The target was PmgM, with the sequence MSSEPQSMTAAEYRAETETEEDIHRAVVEWADRQAQTHPALELLFHVPNGGSRHLAEAVKLKAMGTRQGVPDLLLPVPRGDKIGLALELKSASGRLRPKQAWWLRELRSSGWAVAVAYTFSEARKVLTRYINADGFGQSLDLSNAKEPGHV

The starting minibinder had the sequence SREERRKRIVRRKVRGLFKLLFRLADGGGQEAEAAKQLKKALRKRHKMLPPADQELFREVRAEVAAEHAAQ

Folding the sequences together gives this model.
């Protein structure tokens, strides 16, 4: 009997080995490199899950009943007819939680472009299309990005 | 004029950014931290704008802050 595990495609392996945190880190590193040619990406920021160096502070923030669901990445730079981009990152098997869907809905209603990405490549494509959209008055096409379900 | 229309559109978009800022700042935990990060990003954007748009940015921030405080 072979001692090898069952074979996996590269796409399946990435889905098994890429955590949401891995995708987030890859996006941030990519955006930092791209900022030299696309300065708008200097304004991309991530919403930390508890910014405390201490576990007790992180637990306290959670216990205070905060609205946990603000999108992982925000880019407050207008493009096309949108005032900014909100991007939620999920692992390939991840699903939007109700509070995440609520926040994306609220931001979309307020004029933000919203998207959900399940891989680094998807996130990169969404960000690239957004920053390359023309400024004043043009429509932004994010059709290849998944949107929240009916909300 | 085209310049007046441009300023109105820029003003509307900047209002949306500051409305989000103040809404997040009312929250605790993750929302408050998001507000701090958004505020930092907006300061960076302000410095990147032409002088005329920098003035608009300041005007809109003050206007939205006053509206928010009145709620």
């Amino acid at each position: 009997m072979s001692s090898e595990p069952q074979s996996m495609t590269a796409a399946e392996y990435r889905a098994e080995t890429e955590t949401e945190e891995d995708i987030h880190r890859a996006v941030v590193e990519w955006a930092d490199r791209q900022a030299q040619t696309h300065p708008a990406l200097e304004l991309l920021f991530h919403v930390p899950n508890g910014g405390s160096r201490h576990l007790a502070e992180a637990v306290k923030l959670k216990a205070m009943g905060t609205r946990q669901g603000v999108p992982d990445l925000l880019l407050p730079v207008p493009r096309g007819d949108k005032i900014g981009l909100a991007l939620e990152l999920k692992s390939a098997s991840g699903r939007l939680r109700p509070k995440q869907a609520w926040w994306l809905r609220e931001l979309r209603s307020s004029g933000w472009a919203v998207a959900v990405a399940y891989t680094f490549s998807e996130a990169r494509k969404v960000l690239t299309r957004y920053i390359n959209a023309d400024g004043f008055g043009q429509s932004l096409d994010l059709s290849n990005a998944k949107e929240p379900g009916h909300v | 004029s085209r310049e007046e229309r441009r300023k109105r559109i820029v003003r509307r978009k900047v209002r949306g950014l500051f409305k989000l800022l103040f809404r997040l700042a009312d929250g605790g935990g993750q929302e408050a931290e998001a507000a701090k990060q958004l505020k930092k990003a907006l300061r960076k954007r302000h410095k990147m704008l032409p002088p005329a748009d920098q003035e608009l940015f300041r005007e809109v921030r003050a206007e939205v802050a006053a509206e928010h405080a009145a709620q």

All structures and changes in binding described here came from computation, and none was measured.

Trial 1 introduced V10F, and the predicted complex with the target appeared less stable than that of the starting design, which remained the template. Position 10, in helix 1 of the binder, made no steady contact with the target as either valine or phenylalanine, so the contacts did not explain the loss.

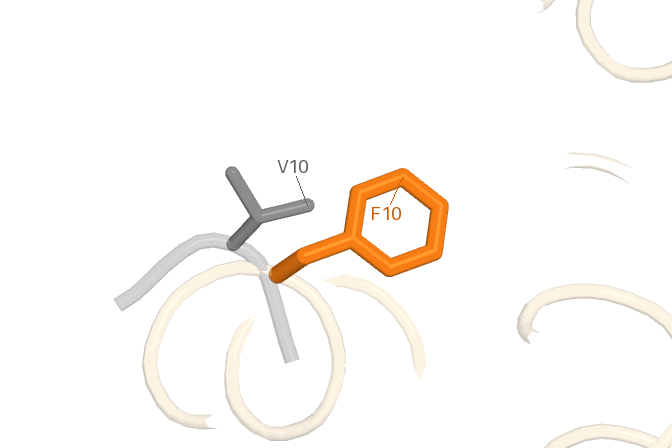
Close-up of V10F, with the old side chain in gray and the new one in orange; target residues, blue in these close-ups, were too distant to be drawn here. Dashes in these pictures mark polar contacts in a single prediction; the description keeps to bonds found in a majority of the models.

In the I9V variant of trial 2, predicted recognition of the target was far poorer. I9, in helix 1, had rested against target loop residue F136, whereas the variant could not be placed reliably on the target. Valine is only a methylene smaller, suggesting that this hydrophobic contact depended on the reach of isoleucine. The mutation was dropped.

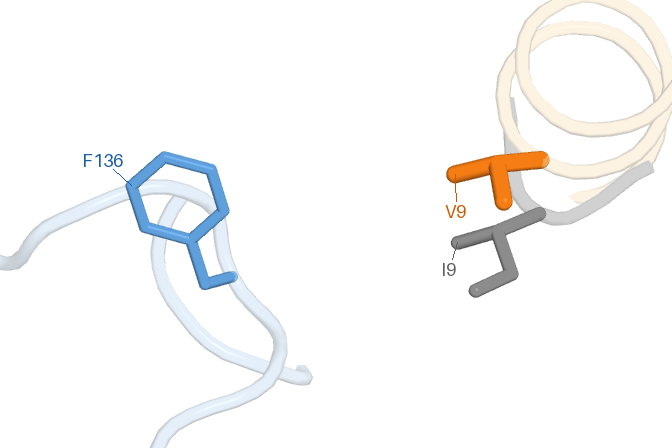
Close-up of I9V with target F136.

Trial 3 combined E31D and K44E, and with both in helix 2 the complex was expected to be far less stable. Binder E31 had formed a salt bridge with target R67 and touched W103, while binder K44 had lain against target L43. No dependable binding arrangement emerged for the variant. A shortened acid or a reversed charge could each have been responsible, and neither mutation was kept.

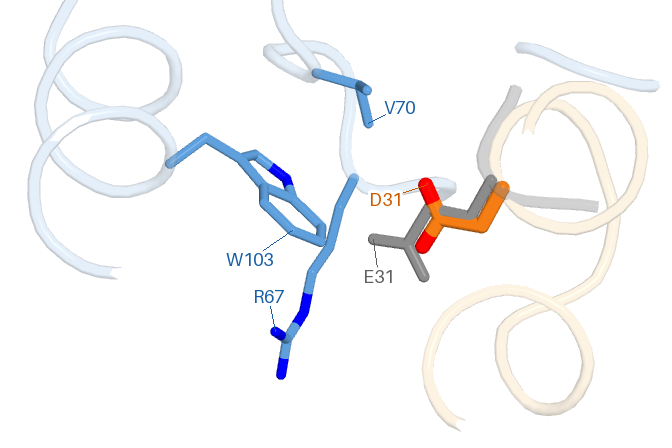
Close-up of E31D with target R67, V70 and W103, the variant laid onto the template's pose.

Trial 4 checked L38M in silico, and it looked like a large upgrade. In helix 2, leucine had contacted target F45 and P76; methionine retained F45 and reached W112 in place of P76. Its longer, unbranched side chain and polarizable sulfur probably fitted these aromatic rings better. The variant became the template.

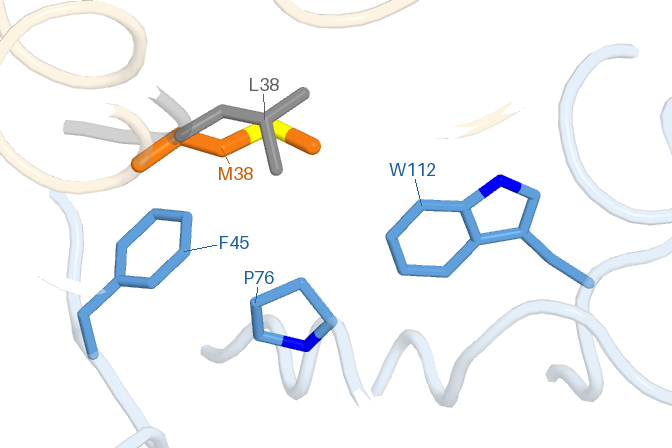
Close-up of L38M with target F45, P76 and W112.

Carrying V10F and L20M in trial 5, the modelled complex appeared more stable than the template's. F10 again had no steady partner. In helix 1, L20 had touched target W103, L107 and W112, and M20 kept the latter two. Binder L17 also gained contact with target P78, and binder Q30 with P48, suggesting a small resettling of the interface. V10F had been unfavorable alone, but on an earlier template, and L20M was not tested separately, so the credit could not be divided. Both were carried forward.

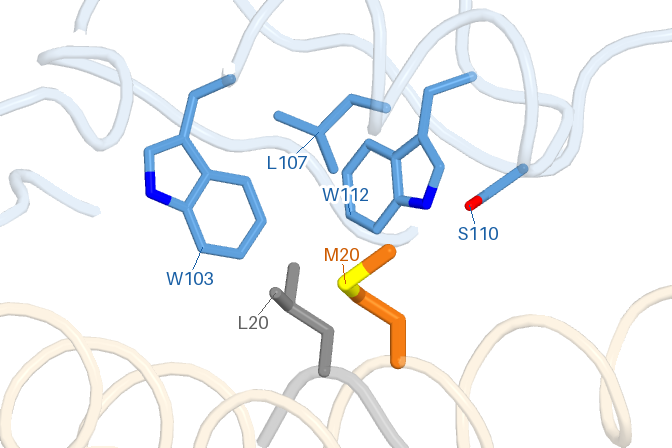
Close-up of L20M with target W103, L107, S110 and W112.

In the R45Y variant of trial 6, recognition of the target was predicted to be better. Arginine and tyrosine at this helix 2 position both lay against target L43 and P78. These partners are nonpolar, so an aromatic ring plausibly suited them better than a flexible, charged chain. Binder M48 gained contact with target E42, and binder Q30 with Q68. R45Y joined the template.

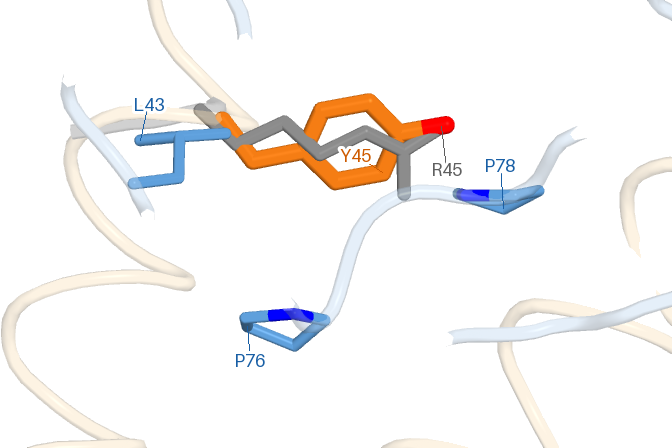
Close-up of R45Y with target L43, P76 and P78.

With the binder acquiring L24N in trial 7, the complex was expected to be far less stable. L24, in helix 1, had packed against target W103, which asparagine only grazed. A short, polar amide was probably a poor cover for the indole ring, and asparagine also tends to weaken helices. Leucine was retained.

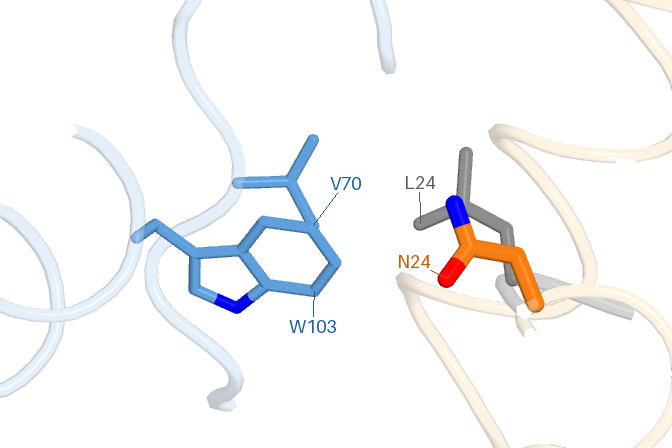
Close-up of L24N with target V70 and W103.

Trial 8 examined A41K with K44R, and the computed effect looked neutral. In helix 2, A41 had touched target L43, F45 and P76; lysine lost P76 but formed a hydrogen bond to the backbone of target E42. R44 preserved the contact with L43 and added a salt bridge to E42, while binder R23 gained contact with target E106. The new polar interactions may merely have offset lost packing and the cost of shedding water. The template was unchanged.

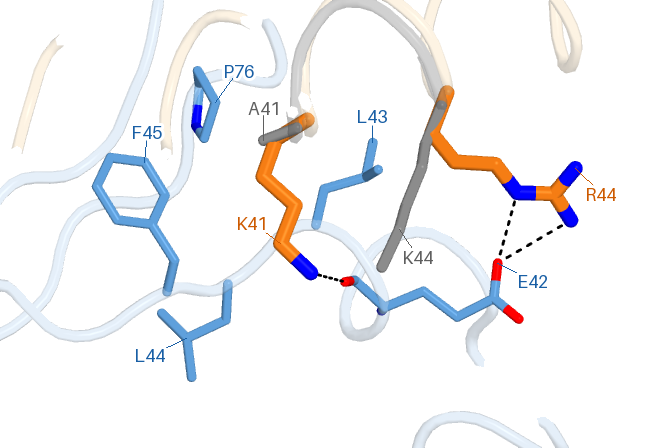
Close-up of A41K and K44R with target E42, L43, L44, F45 and P76.

Carrying L17Y in trial 9, the predicted complex appeared less stable. L17, in helix 1, had sat among target P76, P78, I83 and W112. Tyrosine lost P78 but hydrogen-bonded to the backbone of P76 and I83. Binder M20 shifted from target W112 to W103, binder M38 lost P76 and binder A41 lost L43, although binder R23 gained E106. The bulky ring apparently disturbed the surrounding packing more than its hydrogen bonds repaid, and it was not kept.

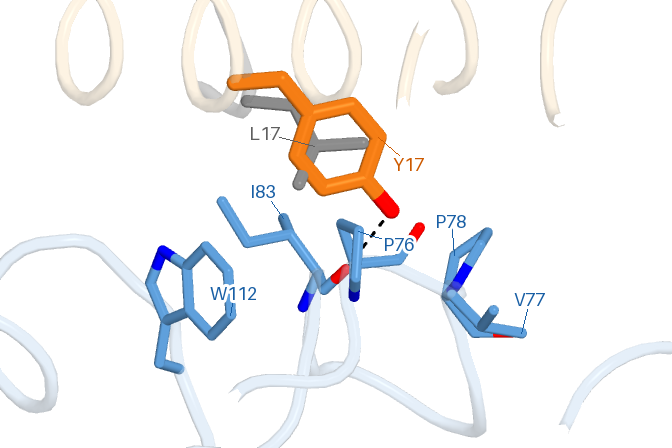
Close-up of L17Y with target P76, V77, P78, I83 and W112.

In the L42R variant of trial 10, modelled recognition was far poorer. Binder L42, in helix 2, had rested on target P76, whereas arginine found no consistent partner. A charged group was probably ill suited to this nonpolar site, and leucine stayed.

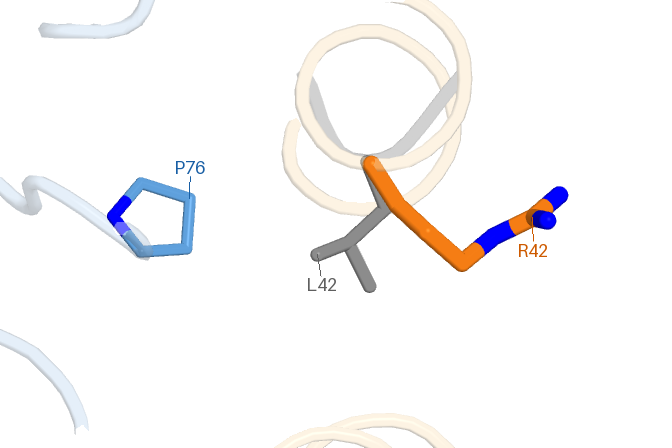
Close-up of L42R with target P76.

Trial 11 paired E31D with A34S in helix 2, a combination expected to make the complex far less stable. Binder E31 had packed against target W103, and A34 against V47. D31 only brushed target Q68, V70 and W103, and S34 did likewise with F45, V47 and V70. Binder Q30 lost its packing on target V70 and its hydrogen bonds to the G69 and V70 backbone, though binder R23 gained contact with E106. This part of the interface seemed to loosen, but neither mutation could be blamed alone. Both were discarded.

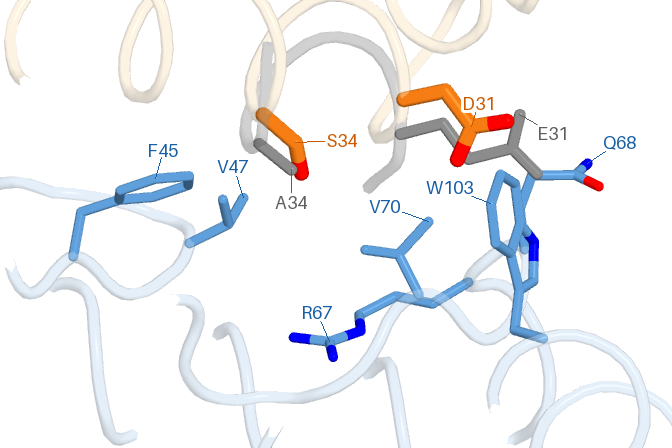
Close-up of E31D and A34S with target F45, V47, R67, Q68, V70 and W103.

Checked in silico in trial 12, L42M looked about even with the template. Methionine maintained the contact that leucine had made with target P76, consistent with a site accepting either of these similarly sized hydrophobic side chains. It was not adopted.

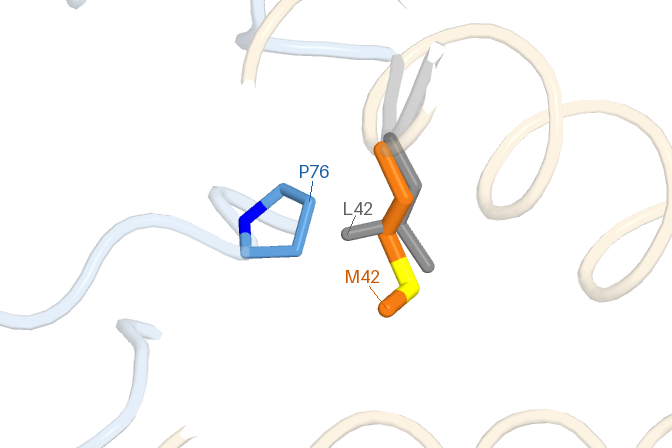
Close-up of L42M with target P76.

Carrying Q30E in trial 13, the complex appeared about as stable as the template's in the prediction. Q30, in helix 2, had touched target V47, Q68 and V70 and hydrogen-bonded to the backbone of P48, G69 and V70. Glutamate, which can accept but not normally donate hydrogen bonds, kept V47, Q68 and the bond to G69. The full network was evidently dispensable, and the template stood.

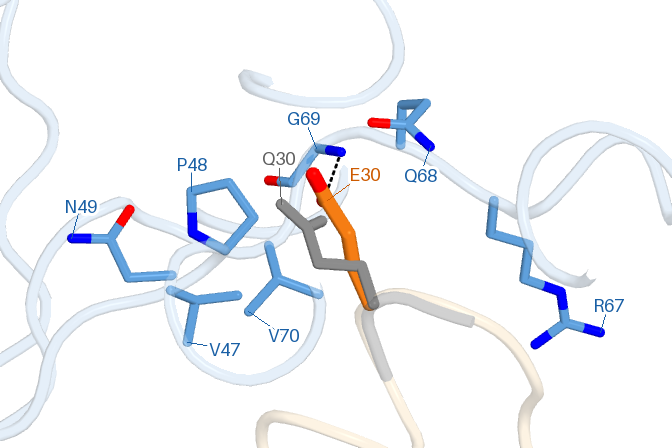
Close-up of Q30E with target V47, P48, N49, R67, Q68, G69 and V70.

In the Y45G variant of trial 14, recognition was computed to be far poorer. Binder Y45 had covered target L43 and P78, and without it the binder's position on the target became uncertain. Glycine removed the packing that both arginine and tyrosine had supplied and may also have destabilized helix 2. Tyrosine was retained.

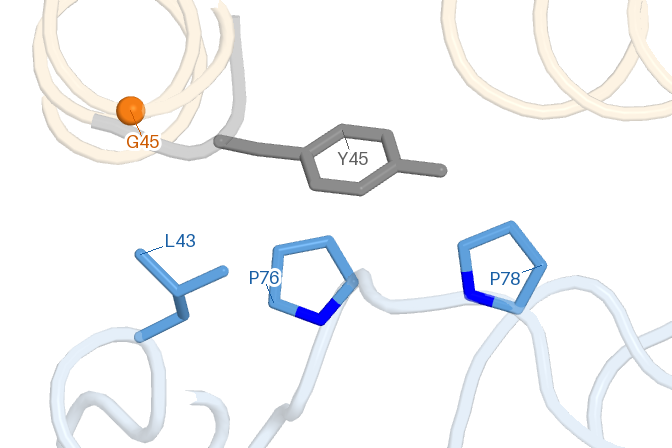
Close-up of Y45G with target L43, P76 and P78, the variant laid onto the template's pose.

With the binder acquiring R23K and A34Q in trial 15, a less stable complex was expected. In helix 1, K23 preserved arginine's salt bridge to target E106 and also touched W103. Q34 extended alanine's contact with target V47 to F45 and V70 and hydrogen-bonded to the P71 backbone. Binder L24 and E31 gained target V70, but binder Q30 lost it, along with its bonds to the G69 and V70 backbone. Glutamine may have crowded this region, although its effect was not isolated. Neither mutation was kept.

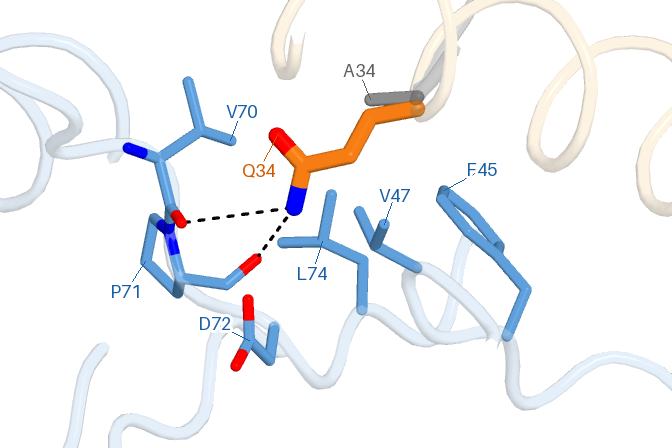
Close-up of A34Q with target F45, V47, V70, P71, D72 and L74.

Trial 16 checked L42A in silico, and it looked like a downgrade. Alanine did not maintain leucine's contact with target P76, and binder L17 lost target P78, I83 and W112. Together with the arginine and methionine variants, this suggested that a sizable hydrophobic residue at binder position 42 both covered P76 and supported the neighboring packing. The template was unchanged.

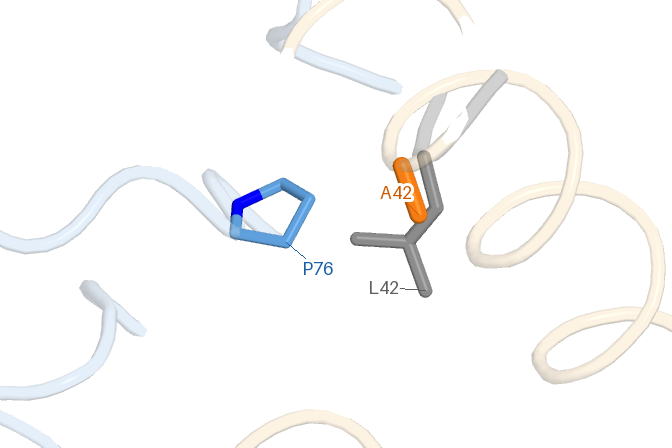
Close-up of L42A with target P76.

Carrying L24F in trial 17, the modelled complex appeared about as stable as before. Phenylalanine kept leucine's contact with target W103 and additionally reached V70 and L74. The site thus seemed to have room for a larger hydrophobic group without rewarding it, and leucine stayed.

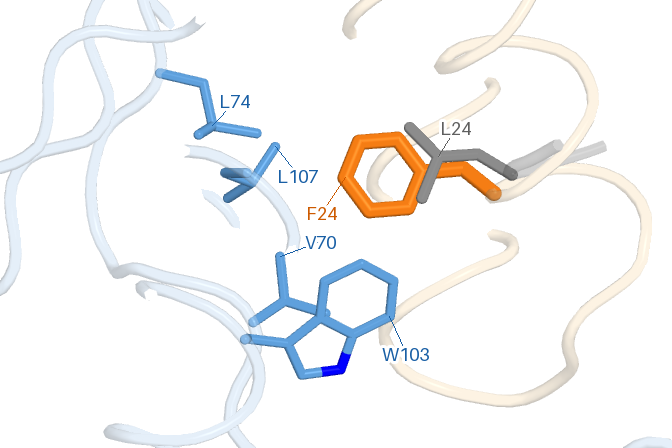
Close-up of L24F with target V70, L74, W103 and L107.

In the L24R variant of trial 18, predicted recognition was far poorer. Arginine still lay against target W103, as leucine had, but the adjacent binder R23 lost its salt bridge to target E106. Since asparagine had also fared badly and phenylalanine had been tolerated, position 24 probably required nonpolar character as well as contact. The mutation was rejected.

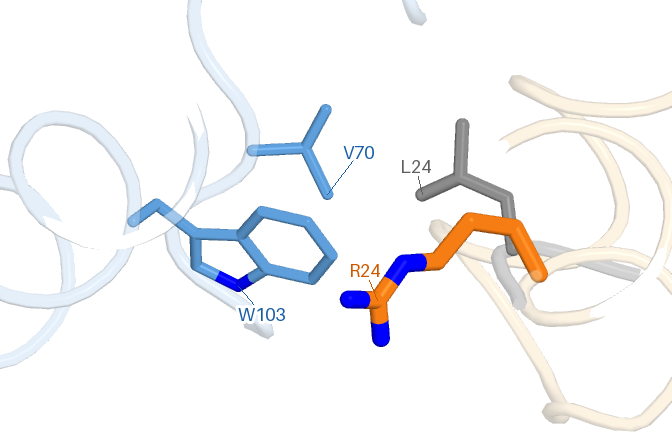
Close-up of L24R with target V70 and W103.

The best design overall was the template established in trial 6, carrying V10F, L20M, L38M and R45Y. It was predicted to bind far better than the starting design, with a confidently modelled interface, and its sequence was SREERRKRIFRRKVRGLFKMLFRLADGGGQEAEAAKQMKKALRKYHKMLPPADQELFREVRAEVAAEHAAQ

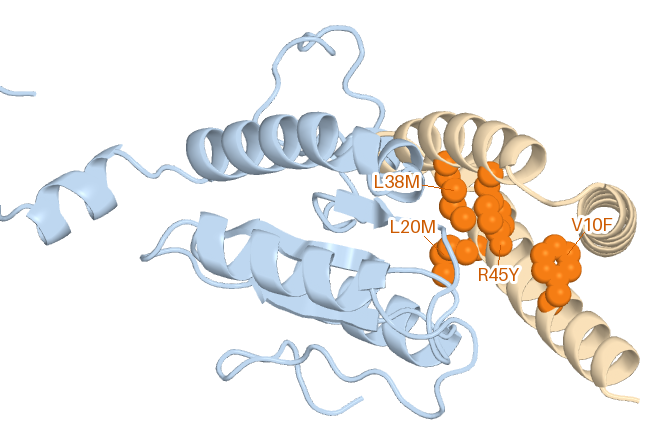
The whole final complex, with the target in pale blue, the binder in pale orange and the side chains that differ from the start as orange spheres.

Overall, the predictions favored a continuous hydrophobic face across the binder's two helices. On helix 1, this meant isoleucine at position 9 against target F136, leucine at 17 among P76, P78, I83 and W112, and leucine or phenylalanine at 24 against W103. Methionine at 20, against target L107 and W112, was favored only as tested together with F10. On helix 2, the preferred residues were methionine at 38 against target F45 and W112, leucine or methionine at 42 against P76, and tyrosine at 45 against L43 and P78.

Polar contacts accompanied this face, including binder R23 with target E106 and binder Q30 with the target's loop backbone, but glutamate served about equally at 30, and added hydrogen bonds or salt bridges brought no predicted gain. The predictions argued against shrinking binder positions 9, 42 or 45, placing tyrosine at 17, and introducing polar or charged residues at 24 or arginine at 42. They also favored retaining binder E31 and A34, with less certainty, because these were changed only in combinations.